Biochemist: Which surface of the target, the protein component of Phytoplasma ribonuclease P, does this minibinder cover?
Target: MKKKFIIKKDIDISNILKLKKSIGNPFFVLYYSKNKNQTHFKFALSIGKKYGKAYERNLIKRRLRMIIHEFHILIDFKISFVLVIKPKAKNLTFQQIKEDFFILLKKSNLII
Starting binder: DEEEEEEMLRLFERHMRRLARIFERAIAAGERHAEEIRREYRRAMRDLRRYFDVDWDGLDDFFQ

Predicted structure:
Amino acid sequence: MKKKFIIKKDIDISNILKLKKSIGNPFFVLYYSKNKNQTHFKFALSIGKKYGKAYERNLIKRRLRMIIHEFHILIDFKISFVLVIKPKAKNLTFQQIKEDFFILLKKSNLII
Amino acid sequence: DEEEEEEMLRLFERHMRRLARIFERAIAAGERHAEEIRREYRRAMRDLRRYFDVDWDGLDDFFQ
Repeated sequence: MKKKFIIKKDIDISNILKLKKSIGNPFFVLYYSKNKNQTHFKFALSIGKKYGKAYERNLIKRRLRMIIHEFHILIDFKISFVLVIKPKAKNLTFQQIKEDFFILLKKSNLII
Repeated sequence: DEEEEEEMLRLFERHMRRLARIFERAIAAGERHAEEIRREYRRAMRDLRRYFDVDWDGLDDFFQ
């Protein structure tokens, strides 16, 4: 129920889909936008199927969801972002993913 | 390979812009043309999901 009303209250979903602002590194590309009317941050993960097998893609997505949850209080609640996962991220340990993602958030000014 | 990653990102961005246009039409039209716009969304999302896993709960709920 809450998600259905978010679309009507948060026209910025179309803004994030336009991918106007981005920052990347060898492992990820972060597309983001701000919406002054947003009450909590929103995110989506995307990964190309050439990254690897389904279980490999699910593993990196699960790890990133855990990391995003851990950092959620630090993320500006007016932010919507899409994180695209690049193939080189498969070589990272959990801690390396966490550190790299945190650096990416800092560089994009998404941390409060 | 950097060229393959750039092509993958361009493909991703192309599909995202297609979805953005569909979403903007849906907002502008309200309930008018809802069935046609839902079909367009489903086609665009099917095409995108051939190449990418995309977990977008909010968009799917909007077009139900």

Structural biologist: A sheet and its neighboring helices. The binder's first helix lies across target Leu17, Leu19, Tyr31 and Val84, while its short strand pairs with target Ile47, near Arg57, Lys61 and Arg65. All structures and binding outcomes here are computed, not measured.

Biochemist: What about M16Q and R50K, one in each helix?

Structural biologist: That mutant scores below the start. Gln16 keeps methionine's contact with target Leu19 and hydrogen-bonds to the target's Ile16 backbone, while position 50 grazes target Lys49 either way. An amide may suit leucine poorly, but the swaps aren't separated.

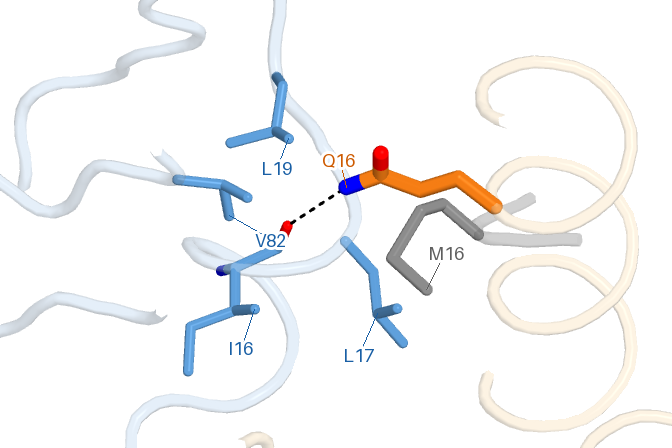
M16Q near target Ile16, Leu17 and Leu19, with the old side chain gray, the new one orange and target residues blue. These views use one predicted model apiece and draw its polar contacts as dashes; the text follows the consensus of the predictions, so the two can differ.

Biochemist: And D53F, in the strand?

Structural biologist: It is predicted to weaken binding greatly. Phenylalanine keeps the backbone pairing with target Ile47 but loses aspartate's salt bridges to target Arg57 and Lys61. This basic patch probably needs a negative charge.

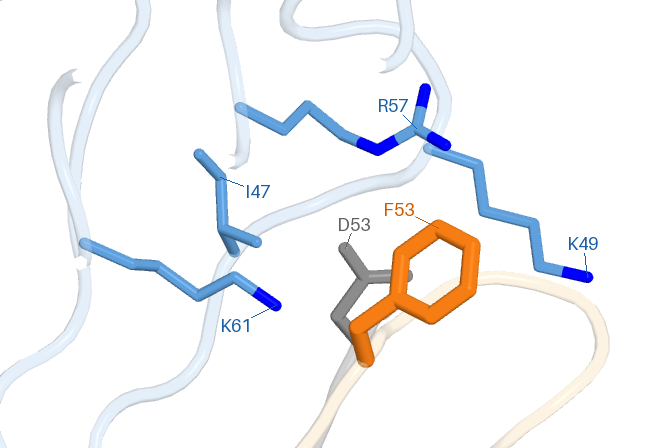
D53F with target Ile47, Lys49, Arg57 and Lys61.

Biochemist: E5K with A20I, in the first helix?

Structural biologist: They score far below the start, and the model cannot place the binder reliably. Glu5 skimmed target Lys86 and Lys88, and Ala20 sat against target Leu17. Charge repulsion or crowding could be responsible.

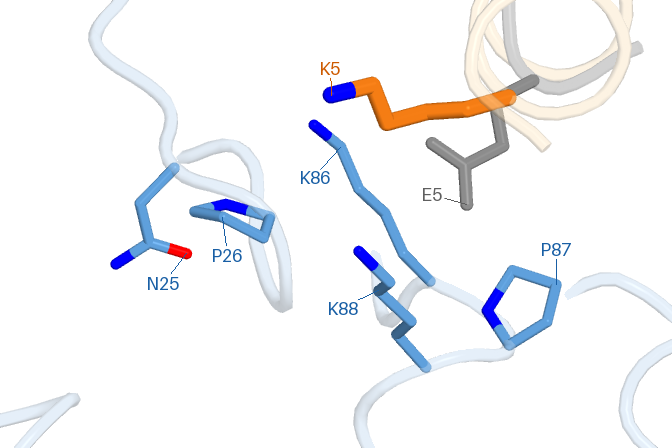
E5K near target Lys86, Pro87 and Lys88.

Biochemist: F23M in that helix, plus W56F in the strand?

Structural biologist: This mutant is predicted to bind better and becomes the running best. Met23 retains target Ile13 and Ser14, Phe56 retains target Ala44, and both let go of target Leu17. Position 56 also leaves target Val82. Smaller hydrophobic groups may fit more easily, though lost contacts alone don't explain a gain.

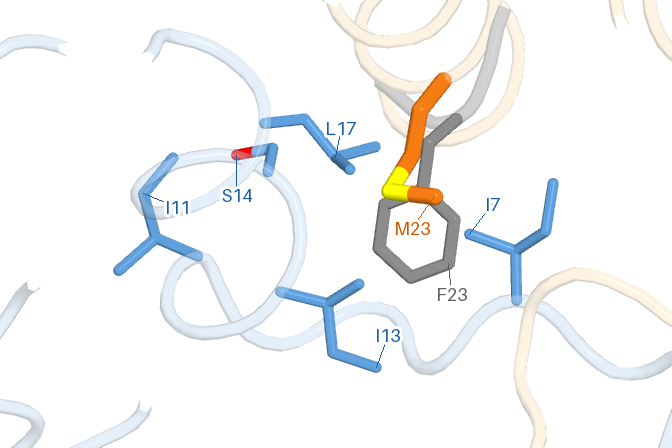
F23M among target Ile13, Ser14 and Leu17.

Biochemist: How do E5Q and D53W fare on that background?

Structural biologist: Far below the running best. Position 5 trades target Lys86 for Pro87, and Trp53 keeps only the backbone pairing. As with Phe53, both salt bridges disappear, making that the likelier cause.

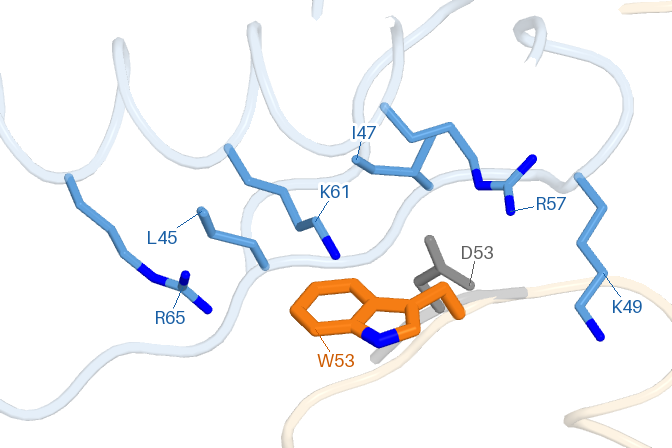
D53W near target Ile47, Arg57 and Lys61.

Biochemist: D53P, together with F56W?

Structural biologist: The pair is predicted to be strongly deleterious, with no trustworthy bound arrangement. Trp56 was accommodated at the start, so I suspect proline, which lacks both aspartate's charge and the backbone NH used in strand pairing.

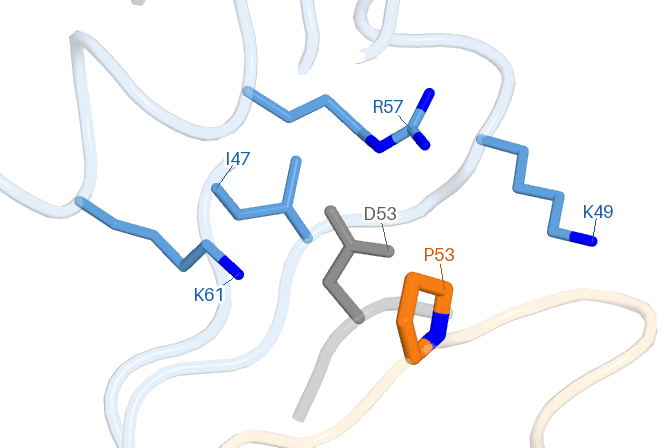
D53P with target Ile47, Arg57 and Lys61.

Biochemist: V54A in the strand and F62W in the tail?

Structural biologist: Together they are predicted to be neutral, and neither is kept. Ala54 loosens valine's contact with target Ser46. Trp62 leans on target Ile7 and bonds to its backbone, where phenylalanine had no stable partner. The effects might cancel.

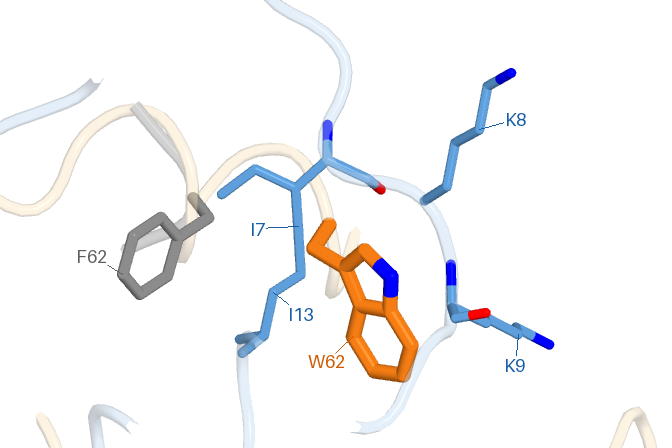
F62W near target Ile7 and Lys8, with the old binder laid onto the new pose.

Biochemist: D57N, at the strand's end?

Structural biologist: It scores level with the running best and is set aside. Aspartate only brushed target Phe43, whereas asparagine rests against it and pairs with its backbone. Such pairing needs no particular side chain, and here brings no evident gain.

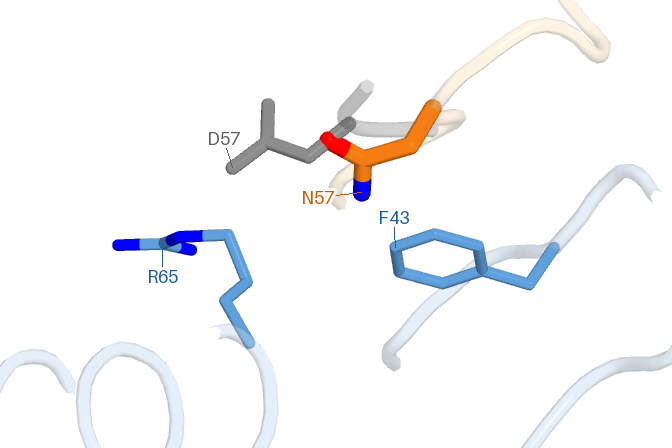
D57N beside target Phe43 and Arg65.

Biochemist: L59F, just past the strand?

Structural biologist: It is predicted to strengthen binding and is carried forward. Phenylalanine keeps leucine's contacts with target Lys42 and Phe43 and adds target Ile13 and Ile16, so the ring probably fills this hydrophobic space better. Elsewhere, binder Asp57 pairs with target Phe43, and binder Arg17 bonds to the target's Leu19 backbone.

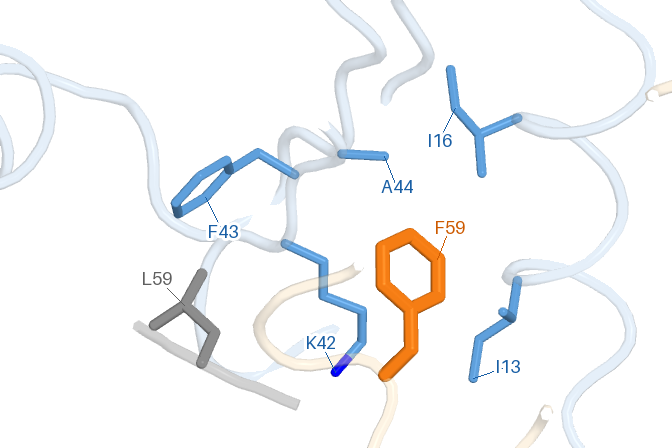
L59F among target Ile13, Ile16, Lys42 and Phe43, with the old binder laid onto the new pose.

Biochemist: What does E6R do, early in the first helix?

Structural biologist: The charge reversal is predicted to be neutral and isn't retained. Neither side chain engages the target consistently, which may explain the tolerance.

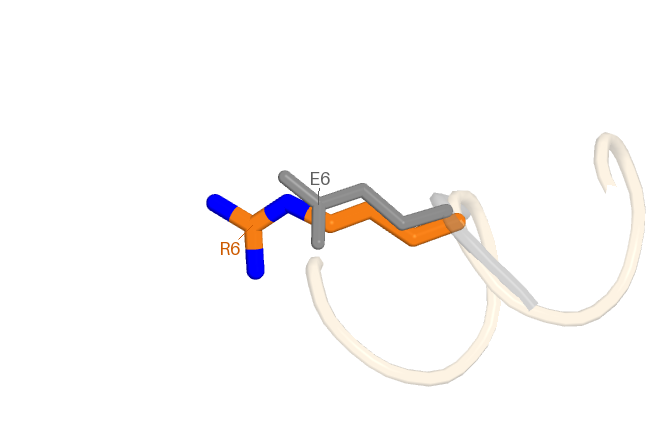
E6R, with no target residue close enough to draw.

Biochemist: Y41F in the second helix, with F62N?

Structural biologist: This mutant scores above the running best and replaces it. Position 41 loses its hydroxyl and a faint contact with target Phe5. At 62, phenylalanine's contacts with target Ile7, Lys8 and Ile13 give way to asparagine against target Phe5. Those changes don't readily explain the gain.

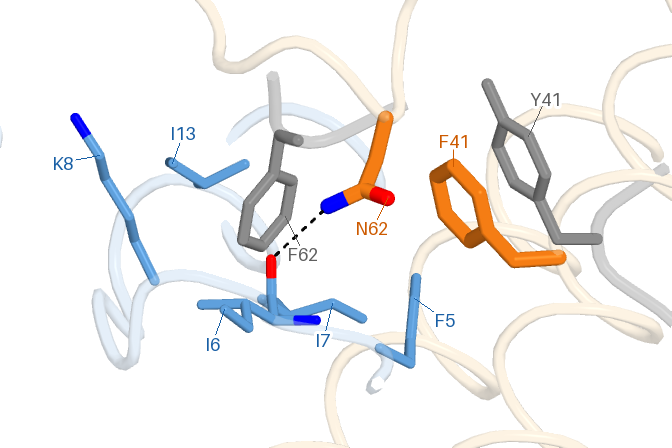
F62N and Y41F near target Phe5, Ile7 and Ile13.

Biochemist: E35N, also in the second helix, and F56Q?

Structural biologist: They are predicted to bind far worse, and the binder moves. Position 35 had only grazed target Phe5, but Gln56 gives up phenylalanine's contact with target Ala44. Putting a polar group at that hydrophobic spot is the more plausible cost.

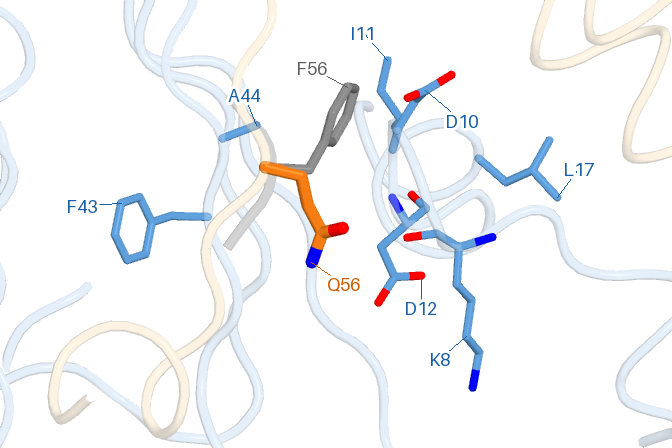
F56Q near target Leu17, Phe43 and Ala44.

Biochemist: G30A, between the helices, with N62H?

Structural biologist: The mutant scores below the running best. Ala30 loses glycine's slight contact with target Lys9, and His62 leaves target Phe5 to hydrogen-bond with target Asp10. The binder settles differently, separating its Leu9 from target Val84. Alanine may constrain the turn, but either swap could contribute.

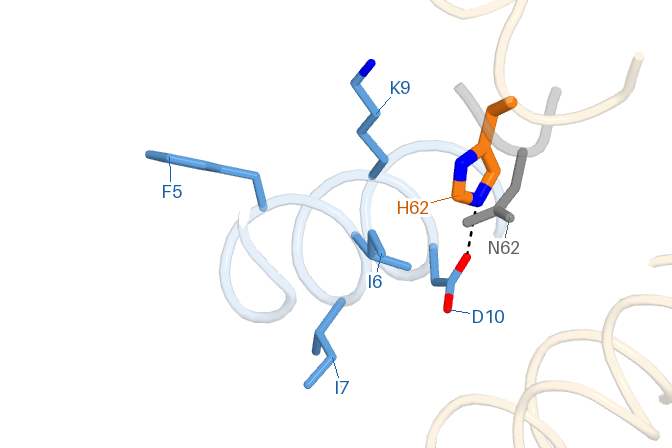
N62H near target Phe5 and Asp10.

Biochemist: E13H in the first helix and F52W in the strand?

Structural biologist: These are predicted to weaken binding sharply. His13 still touches target Leu19 and Tyr31 but lacks glutamate's hydrogen bond to the tyrosine. Trp52 spreads from target Gly48 onto Ile47 and Val84, and the binder is displaced. The lost bond and the added bulk could both matter.

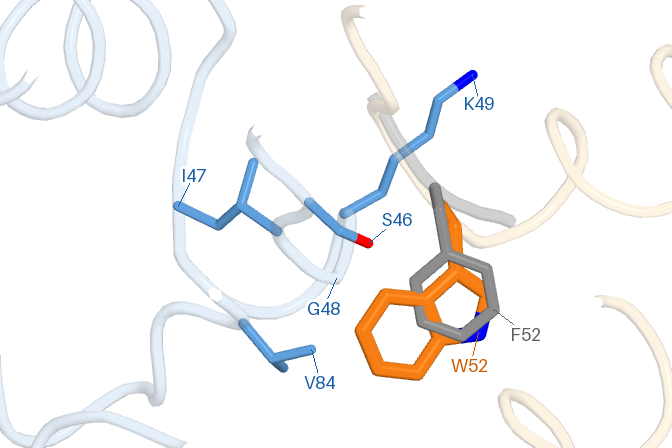
F52W with target Ile47, Gly48 and Val84.

Biochemist: E13S with F59L?

Structural biologist: That is predicted to be deleterious. Serine loses the bond to target Tyr31 and scarcely reaches target Leu19. Leu59 gains target Ala44 and a backbone bond but surrenders target Ile13 and Ile16, consistent with the earlier preference for phenylalanine.

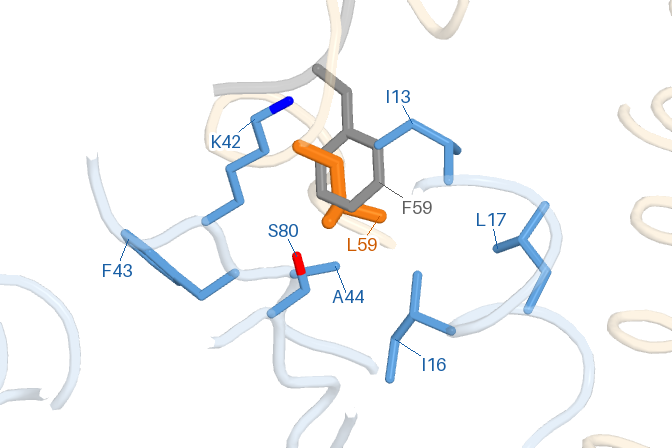
F59L among target Ile13, Ile16, Phe43 and Ala44.

Biochemist: M23Q, plus Y51W just before the strand?

Structural biologist: They score far below the running best. Gln23 merely brushes target Ile7 and Ser14, where methionine nestled, while Trp51 preserves tyrosine's backbone bond to target Lys49. Binder Arg17 loses its backbone bonds too. Lost hydrophobic packing is plausible, though tryptophan's bulk may contribute.

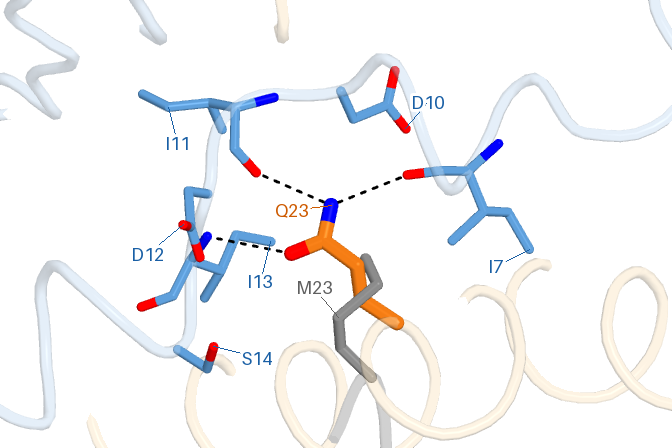
M23Q near target Ile7, Ile11 and Ser14.

Biochemist: And N62F alone?

Structural biologist: It is predicted to be neutral, so Asn62 stays. Both side chains touch target Phe5. This points to Y41F as the source of that pair's earlier gain, for reasons the contacts don't reveal.

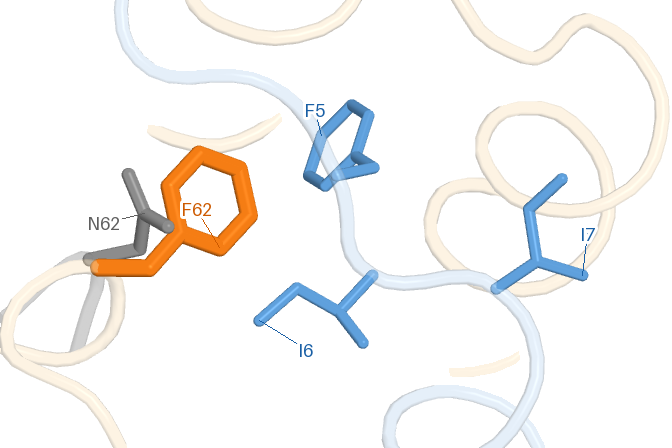
N62F beside target Phe5, Ile6 and Ile7.

Biochemist: R17S in the first helix, with A34F in the second?

Structural biologist: The mutant is predicted to bind worse. Arginine hydrogen-bonded to the backbone of target Lys18 and Leu19, and serine is presumably too short. Phe34 reaches target Ile7 where alanine skimmed target Phe5, but the net result is a loss.

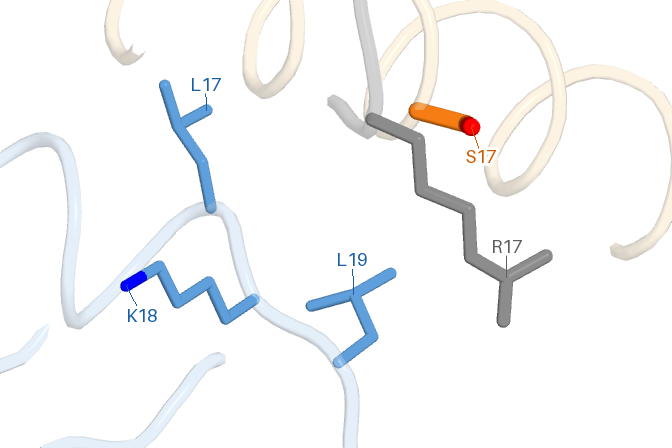
R17S near target Leu17, Lys18 and Leu19.

Biochemist: What about F52L by itself?

Structural biologist: It scores far below the running best. Phenylalanine lay against target Gly48, whereas leucine only skims that stretch, and the binder slides. Glycine leaves the backbone exposed, which probably suits a flat ring of this size; the larger tryptophan also fared badly, though alongside another swap.

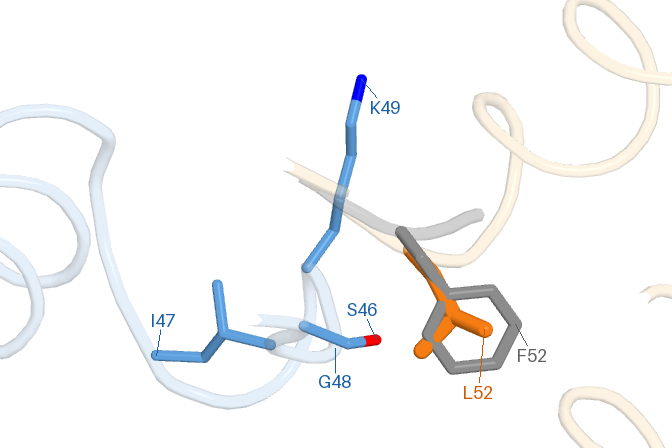
F52L along target Ser46, Ile47, Gly48 and Lys49.

Biochemist: Which design comes out best overall?

Structural biologist: The one carrying F23M, Y41F, W56F, L59F and F62N. It scores far above the start, with a confidently predicted interface.
Final binder: DEEEEEEMLRLFERHMRRLARIMERAIAAGERHAEEIRREFRRAMRDLRRYFDVDFDGFDDNFQ

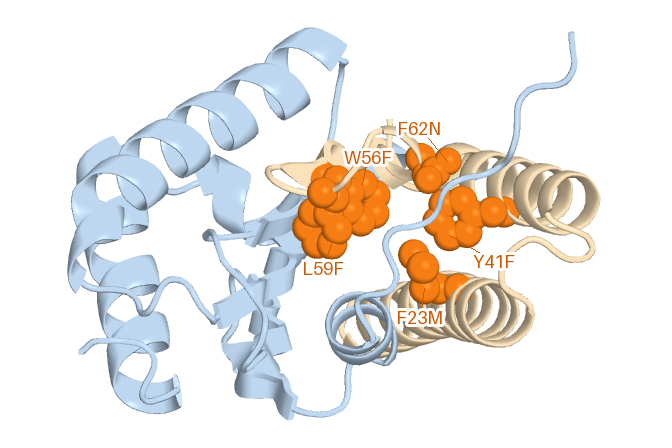
The final complex, with the target pale blue, the binder pale orange and side chains that differ from the start as orange spheres.

Biochemist: So what does this target want from a binder?

Structural biologist: The predictions favor a strand paired along target Phe43, Leu45 and Ile47, with acidic Asp53 and Asp55 facing the target's Arg57, Lys61 and Arg65 patch. Single swaps support aspartate at binder position 53, phenylalanine at 52 against target Gly48, and phenylalanine at 59 reaching target Ile13 and Ile16.

Paired swaps suggest, less firmly, hydrophobic side chains at binder positions 16, 23 and 56, phenylalanine at 41, Glu13 for bonding to target Tyr31, and Arg17 for reaching the target's backbone. Binder Leu9 and Phe12 cover target Val84 but go untested, while positions 6, 57 and 62 tolerate some change.

The predictions argue against removing the charge at 53, putting proline in the strand, resizing Phe52 or placing glutamine at the hydrophobic contacts. An extra contact or hydrogen bond alone does not ensure better predicted binding.